The target is a secondary thiamine-phosphate synthase enzyme from Pseudomonadota.

Target sequence: MQQAQTTFQISTRSQGLYEFTHDVSTWVNETGIETGLLTLFCKHTSASLTIQENADPDVQLDLNEFFARMVPEHMEWLRHTMEGPDDMPAHIKSALTDVSLTIPVSNGHPTLGTWQGIYLFEHRAQPHRRNVIAHLMGQ

Starting nanobody, numbered sequentially along the chain: QVQLVESGGGLVQAGGSLRLSCAASGFELAGYPMYWYRQAPGKEREWVAAIDSNGGETEYADSVKGRFTISRDNAKNTVYLQMNSLKPEDTAVYYCYVGENPEYWGQGTQVTVSA

All structures and binding outcomes here are predictions drawn from modeled interfaces, and none is measured.

The first variant is Asp52Thr/Glu59Gly/Glu103Ala, and predicted affinity falls sharply. In the parent sequence, CDR2 residues Asp52 and Glu59 flank the target's Trp115, while Glu103 in CDR3 forms a salt bridge with target Arg13. Glycine removes a side chain and alanine removes a charge, so both sites may suffer. The variant has no reliable modeled pose, which leaves the cause open.

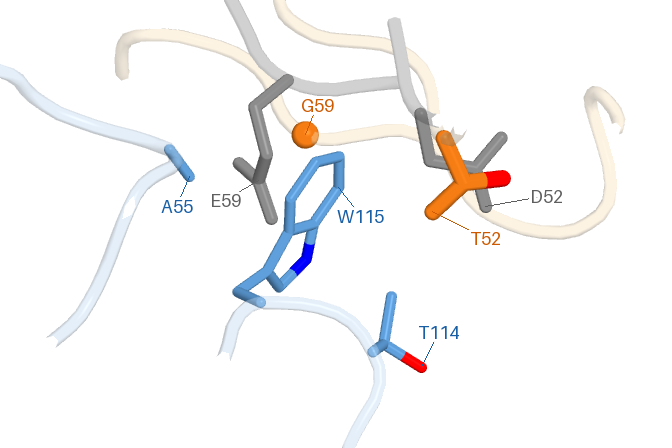
Asp52Thr/Glu59Gly near target Ala55, Thr114 and Trp115, with old side chains in gray, new ones in orange and target residues in blue. Throughout, dashed lines are the polar contacts of just the one model drawn; the text goes by what most predictions agree on, which may be fewer bonds.

With Pro33His in CDR1, predicted affinity rises. Proline only grazes the target's Asn54, whereas histidine hydrogen-bonds to the backbone of target Thr114 and lies against Trp115. An aromatic ring with polar nitrogens can do both jobs, which probably explains the gain. His33 joins the parent sequence.

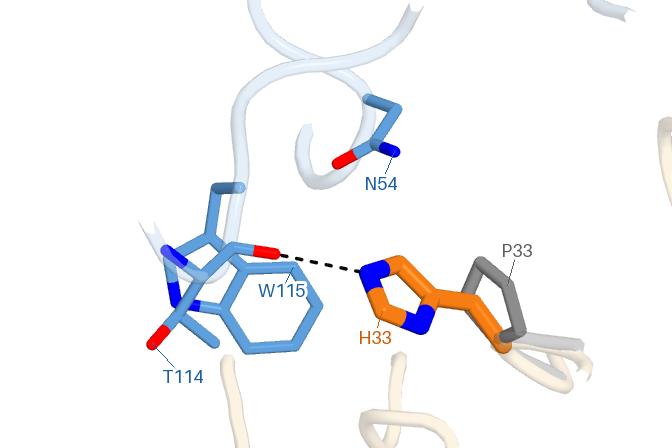
Pro33His with target Asn54, Thr114 and Trp115.

Tyr35Phe, also in CDR1, is predicted to be harmful. Tyrosine hydrogen-bonds to the backbone of target Asn54. Phenylalanine still rests against Asn54 and also meets Ala55, but it lacks the hydroxyl needed for that bond. Ring contact alone appears to be a poor substitute, and Tyr35 stays.

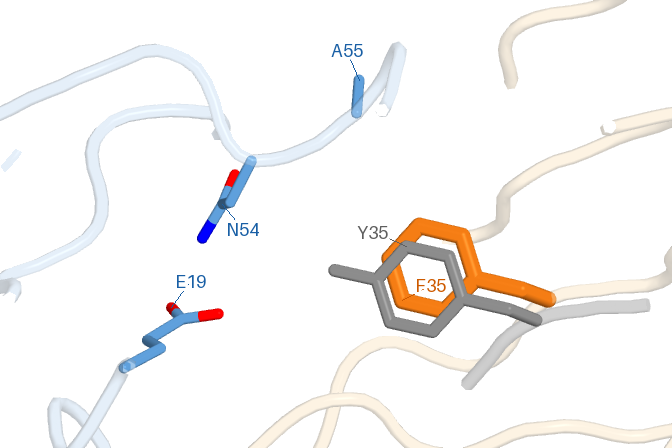
Tyr35Phe with target Glu19, Asn54 and Ala55.

Thr58Asn in CDR2 leaves predicted affinity about level. Either side chain merely brushes the target's Trp115. The binder's neighboring Glu57 gains hydrogen bonds to target Thr114 and Trp115, yet these bring no clear benefit, and the edit is not kept.

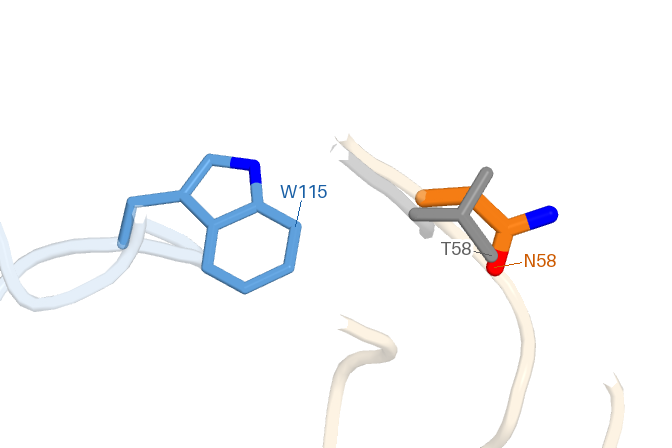
Thr58Asn beside target Trp115.

Glu59Ile is predicted to be harmless, though no improvement. Isoleucine touches the target's Ala55 and Trp115 just as glutamate does. This suggests that the position contributes through the carbon portion of its side chain, with little need for a negative charge. The parent sequence retains Glu59.

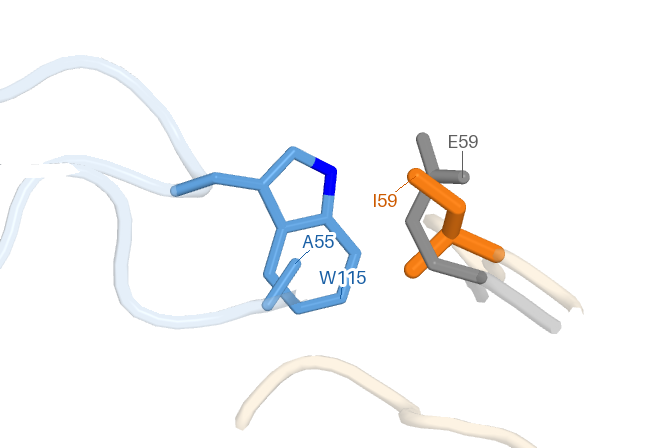
Glu59Ile with target Ala55 and Trp115.

The variant Thr58Ile/Glu59Pro/Glu103Arg is expected to be a much weaker binder and is dropped. It cannot be placed on the target with confidence, so its new contacts are unknown. Proline could distort the CDR2 strand that runs past target Ala55 and Trp115, and arginine puts a positive charge where Glu103 pairs with target Arg13. Either is a plausible cause, but neither is tested alone.

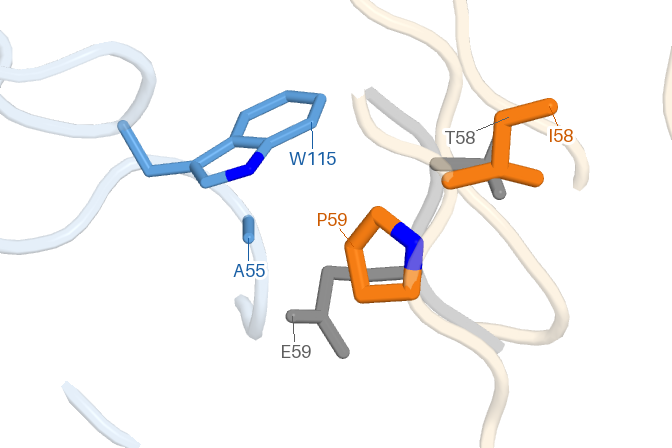
Glu59Pro and Thr58Ile near target Ala55 and Trp115.

For Gly31Arg/Asp52Thr/Glu100Asp, predicted affinity falls. In CDR1, Arg31 leans on the target's His22, but the backbone hydrogen bond made by glycine is gone. Thr52 keeps contact with target Trp115 and loses Thr114. In CDR3, Asp100 preserves the hydrogen bonds to the backbone of target Thr21 and His22, while the binder's Asn101 leaves target Ile10 for Phe20 and Asp23. The lost contacts may outweigh the new ones, and the parent sequence is unchanged.

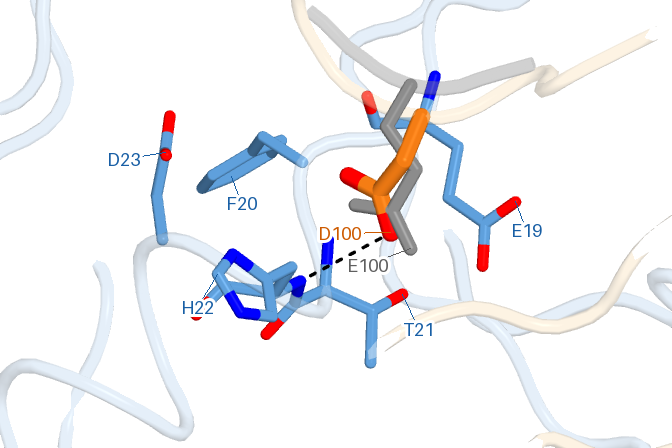
Glu100Asp with target Glu19, Phe20, Thr21, His22 and Asp23.

Tyr35Phe/Asp52Gln/Asn101Lys is predicted to be very harmful and is discarded. The model finds no dependable binding arrangement. Phe35 already carries a predicted cost on its own. Glutamine adds length beside target Thr114 and Trp115, and lysine replaces an asparagine that touches target Ile10 and pairs backbone to backbone with Glu19. These longer side chains may fit poorly, although their separate effects are unknown.

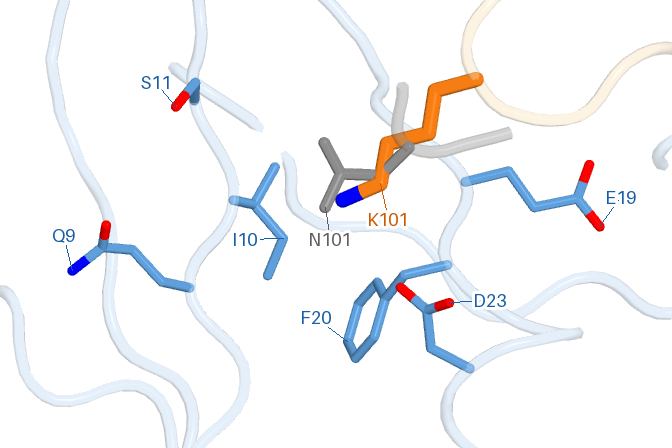
Asn101Lys with target Gln9, Ile10, Ser11, Glu19, Phe20 and Asp23.

The variant Tyr35Phe/Thr58Arg/Glu100Asp is expected to be a weaker binder. Phe35 again gives up the hydrogen bond to target Asn54, and Arg58, like threonine, hardly reaches Trp115. Asp100 holds its bonds to the target backbone, and the binder's Asn101 again trades Ile10 for a hydrogen bond to Asp23. The binder's Glu59 also loses touch with target Ala55. The missing tyrosine hydroxyl could account for the decline, so this says little against Asp100. None of the edits is carried forward.

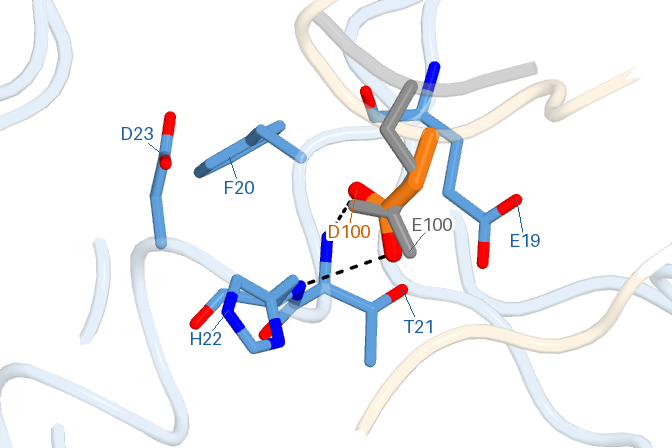
Glu100Asp alongside the target stretch from Glu19 to Asp23.

With Asp52Ser/Glu100Asp/Pro102Leu, predicted affinity rises sharply. The small Ser52 touches target Trp115 but no longer Thr114. Around it, the binder's Glu57 gains hydrogen bonds to both residues and Ala50 reaches target Ala55. Asp100 keeps glutamate's backbone bonds and remains close to the like-charged target Glu19, while the binder's Asn101 loses its Ile10 contact and its backbone bond to Glu19.

Neither proline nor leucine at 102 makes a lasting target contact. Serine may let CDR2 settle closer, and removing proline may free CDR3, but the contacts do not fully explain so large a gain. All three edits enter the parent sequence, with the credit undivided.

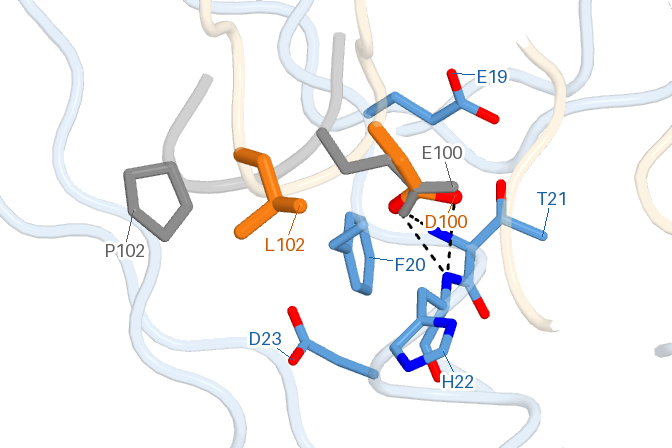
Glu100Asp and Pro102Leu near target Glu19, Phe20, Thr21, His22 and Asp23.

Ile51Asp/Asp100Asn/Asn101Leu is predicted to be harmful. Asn100 removes the like-charge pairing with target Glu19 and retains the backbone bonds, and the binder's His33 gains a hydrogen bond to target Asn54. However, Leu101 exchanges asparagine's hydrogen bond to target Asp23 for nonpolar contact with Ile10 and Phe20. Position 51 in CDR2 scarcely meets the target, but it usually faces the nanobody core, where aspartate would be costly. Either change could mask any benefit of neutralizing position 100, and the variant is set aside.

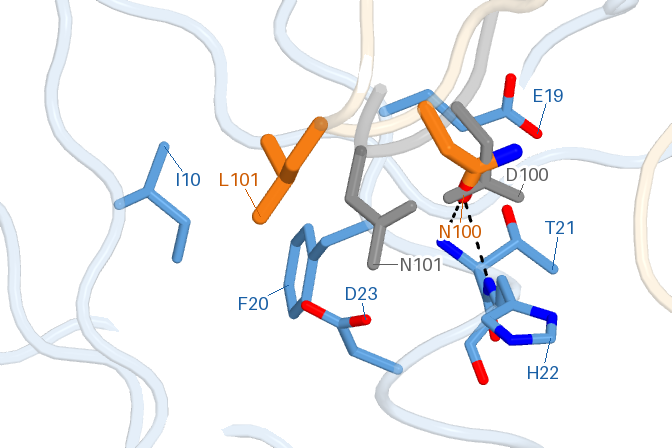
Asp100Asn and Asn101Leu with target Ile10 and the stretch from Glu19 to Asp23.

Thr58Ser makes no appreciable difference to predicted affinity and is not adopted here. Serine, like threonine and asparagine, has only glancing contact with the target's Trp115. The position seems tolerant of small polar side chains because it lies at the margin of the interface.

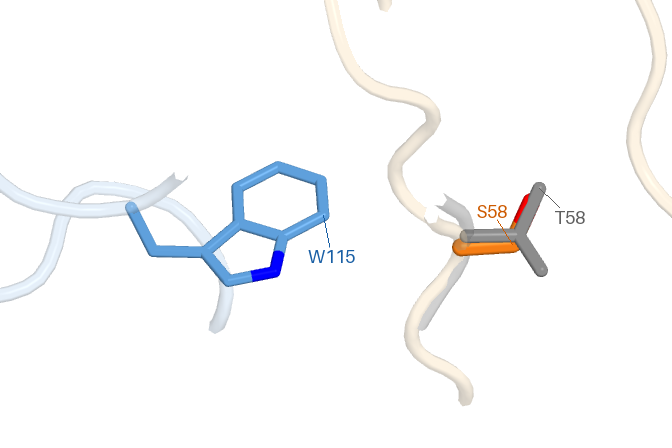
Thr58Ser beside target Trp115.

Leu29Phe/Gly31Asp/Thr58Ser is predicted to be helpful. Glycine reaches the target's His22 only through a backbone hydrogen bond, whereas Asp31 both hydrogen-bonds to His22 and rests against it. The binder's Tyr32 gains a hydrogen bond to the same histidine. A carboxylate is a natural partner for an imidazole, and Ser58 alone is neutral, so Asp31 is the likeliest contributor. Phe29 makes no consistent target contact, but it could help by shaping CDR1. All three edits are carried forward.

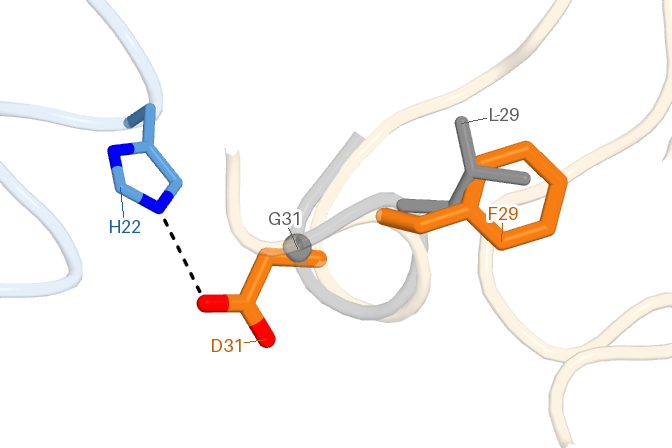
Gly31Asp and Leu29Phe near target His22.

For Tyr35Met/Ser52Leu/Glu59Ile, predicted affinity falls steeply. Met35 retains contact with target Ala55 but loses Asn54 and its hydrogen bond. Leu52 touches both Thr114 and Trp115, while Ile59 keeps only Trp115. Elsewhere in the binder, His33 loses its bond to the Thr114 backbone, Ala50 leaves Ala55, and Glu57 no longer lies against Trp115. Ile59 is harmless alone in an earlier parent sequence, so the loss of tyrosine and crowding by leucine are the likelier causes. The variant is rejected.

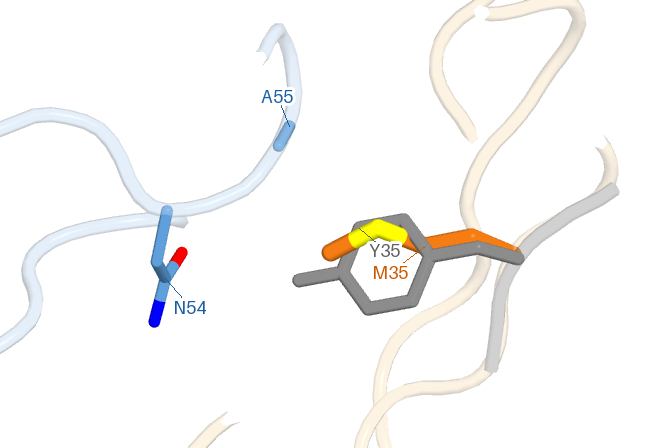
Tyr35Met with target Asn54 and Ala55.

Tyr32Arg/Glu57Tyr/Glu103Arg is expected to be a far weaker binder and is not kept. Arg32 touches target His22 without tyrosine's hydrogen bond, and the binder's Asp31 loses its hold on that histidine too. Tyr57 covers target Thr114 and Trp115 but forms none of glutamate's hydrogen bonds. Arg103 gives up the salt bridge to target Arg13 and bonds to the Glu19 backbone instead. A new hydrogen bond from framework Trp47 to the backbone of target Ala55 apparently cannot offset polar losses in all three loops.

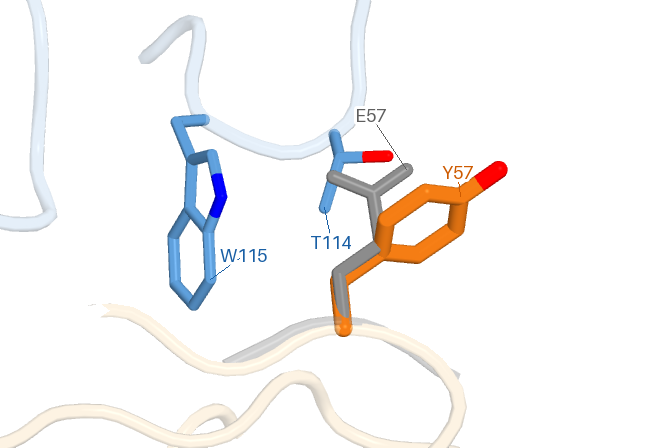
Glu57Tyr with target Thr114 and Trp115.

The best design overall is Leu29Phe/Gly31Asp/Pro33His/Asp52Ser/Thr58Ser/Glu100Asp/Pro102Leu. Its interface is modeled with confidence, and it is expected to be a much stronger binder than the starting nanobody.

Final sequence: QVQLVESGGGLVQAGGSLRLSCAASGFEFADYHMYWYRQAPGKEREWVAAISSNGGESEYADSVKGRFTISRDNAKNTVYLQMNSLKPEDTAVYYCYVGDNLEYWGQGTQVTVSA

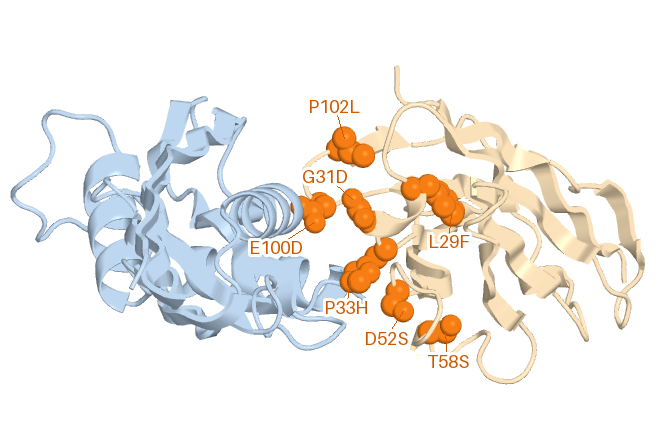
The final complex, with the target in pale blue, the binder in pale orange and side chains that differ from the start as orange spheres.

Against this target, the predictions favor a binder that combines aromatic contact with well-placed hydrogen bonds. The best-supported choices, each tested alone, are histidine at binder position 33, which reaches the target's Thr114 backbone and Trp115, and tyrosine at 35, whose hydroxyl meets the Asn54 backbone. Framework Tyr37 and Trp47, never varied, cover the target's Ala55 to Pro57 stretch. Around target Trp115, the favored arrangement has small residues at 50 and 52, a hydrogen-bonding glutamate at 57, and glutamate or isoleucine at 59. Position 58 accepts several small polar residues.

On the other side of the site, the favored design surrounds target His22 with Asp31 and Tyr32. It bonds Asp100 to the Thr21 and His22 backbone despite the nearby Glu19, and pairs Asn101 with target Asp23 and Glu103 with target Arg13. Phe29 and Leu102 accompany predicted gains without steady target contact.

The clearest thing to avoid is removing the Tyr35 hydroxyl. On the weaker evidence of combined edits, the predictions also disfavor bulk at 52, glycine or proline at 59, a charge at 51, arginine beside target His22, loss of the acid at 57 or 103, and nonpolar contact gained at the expense of existing hydrogen bonds.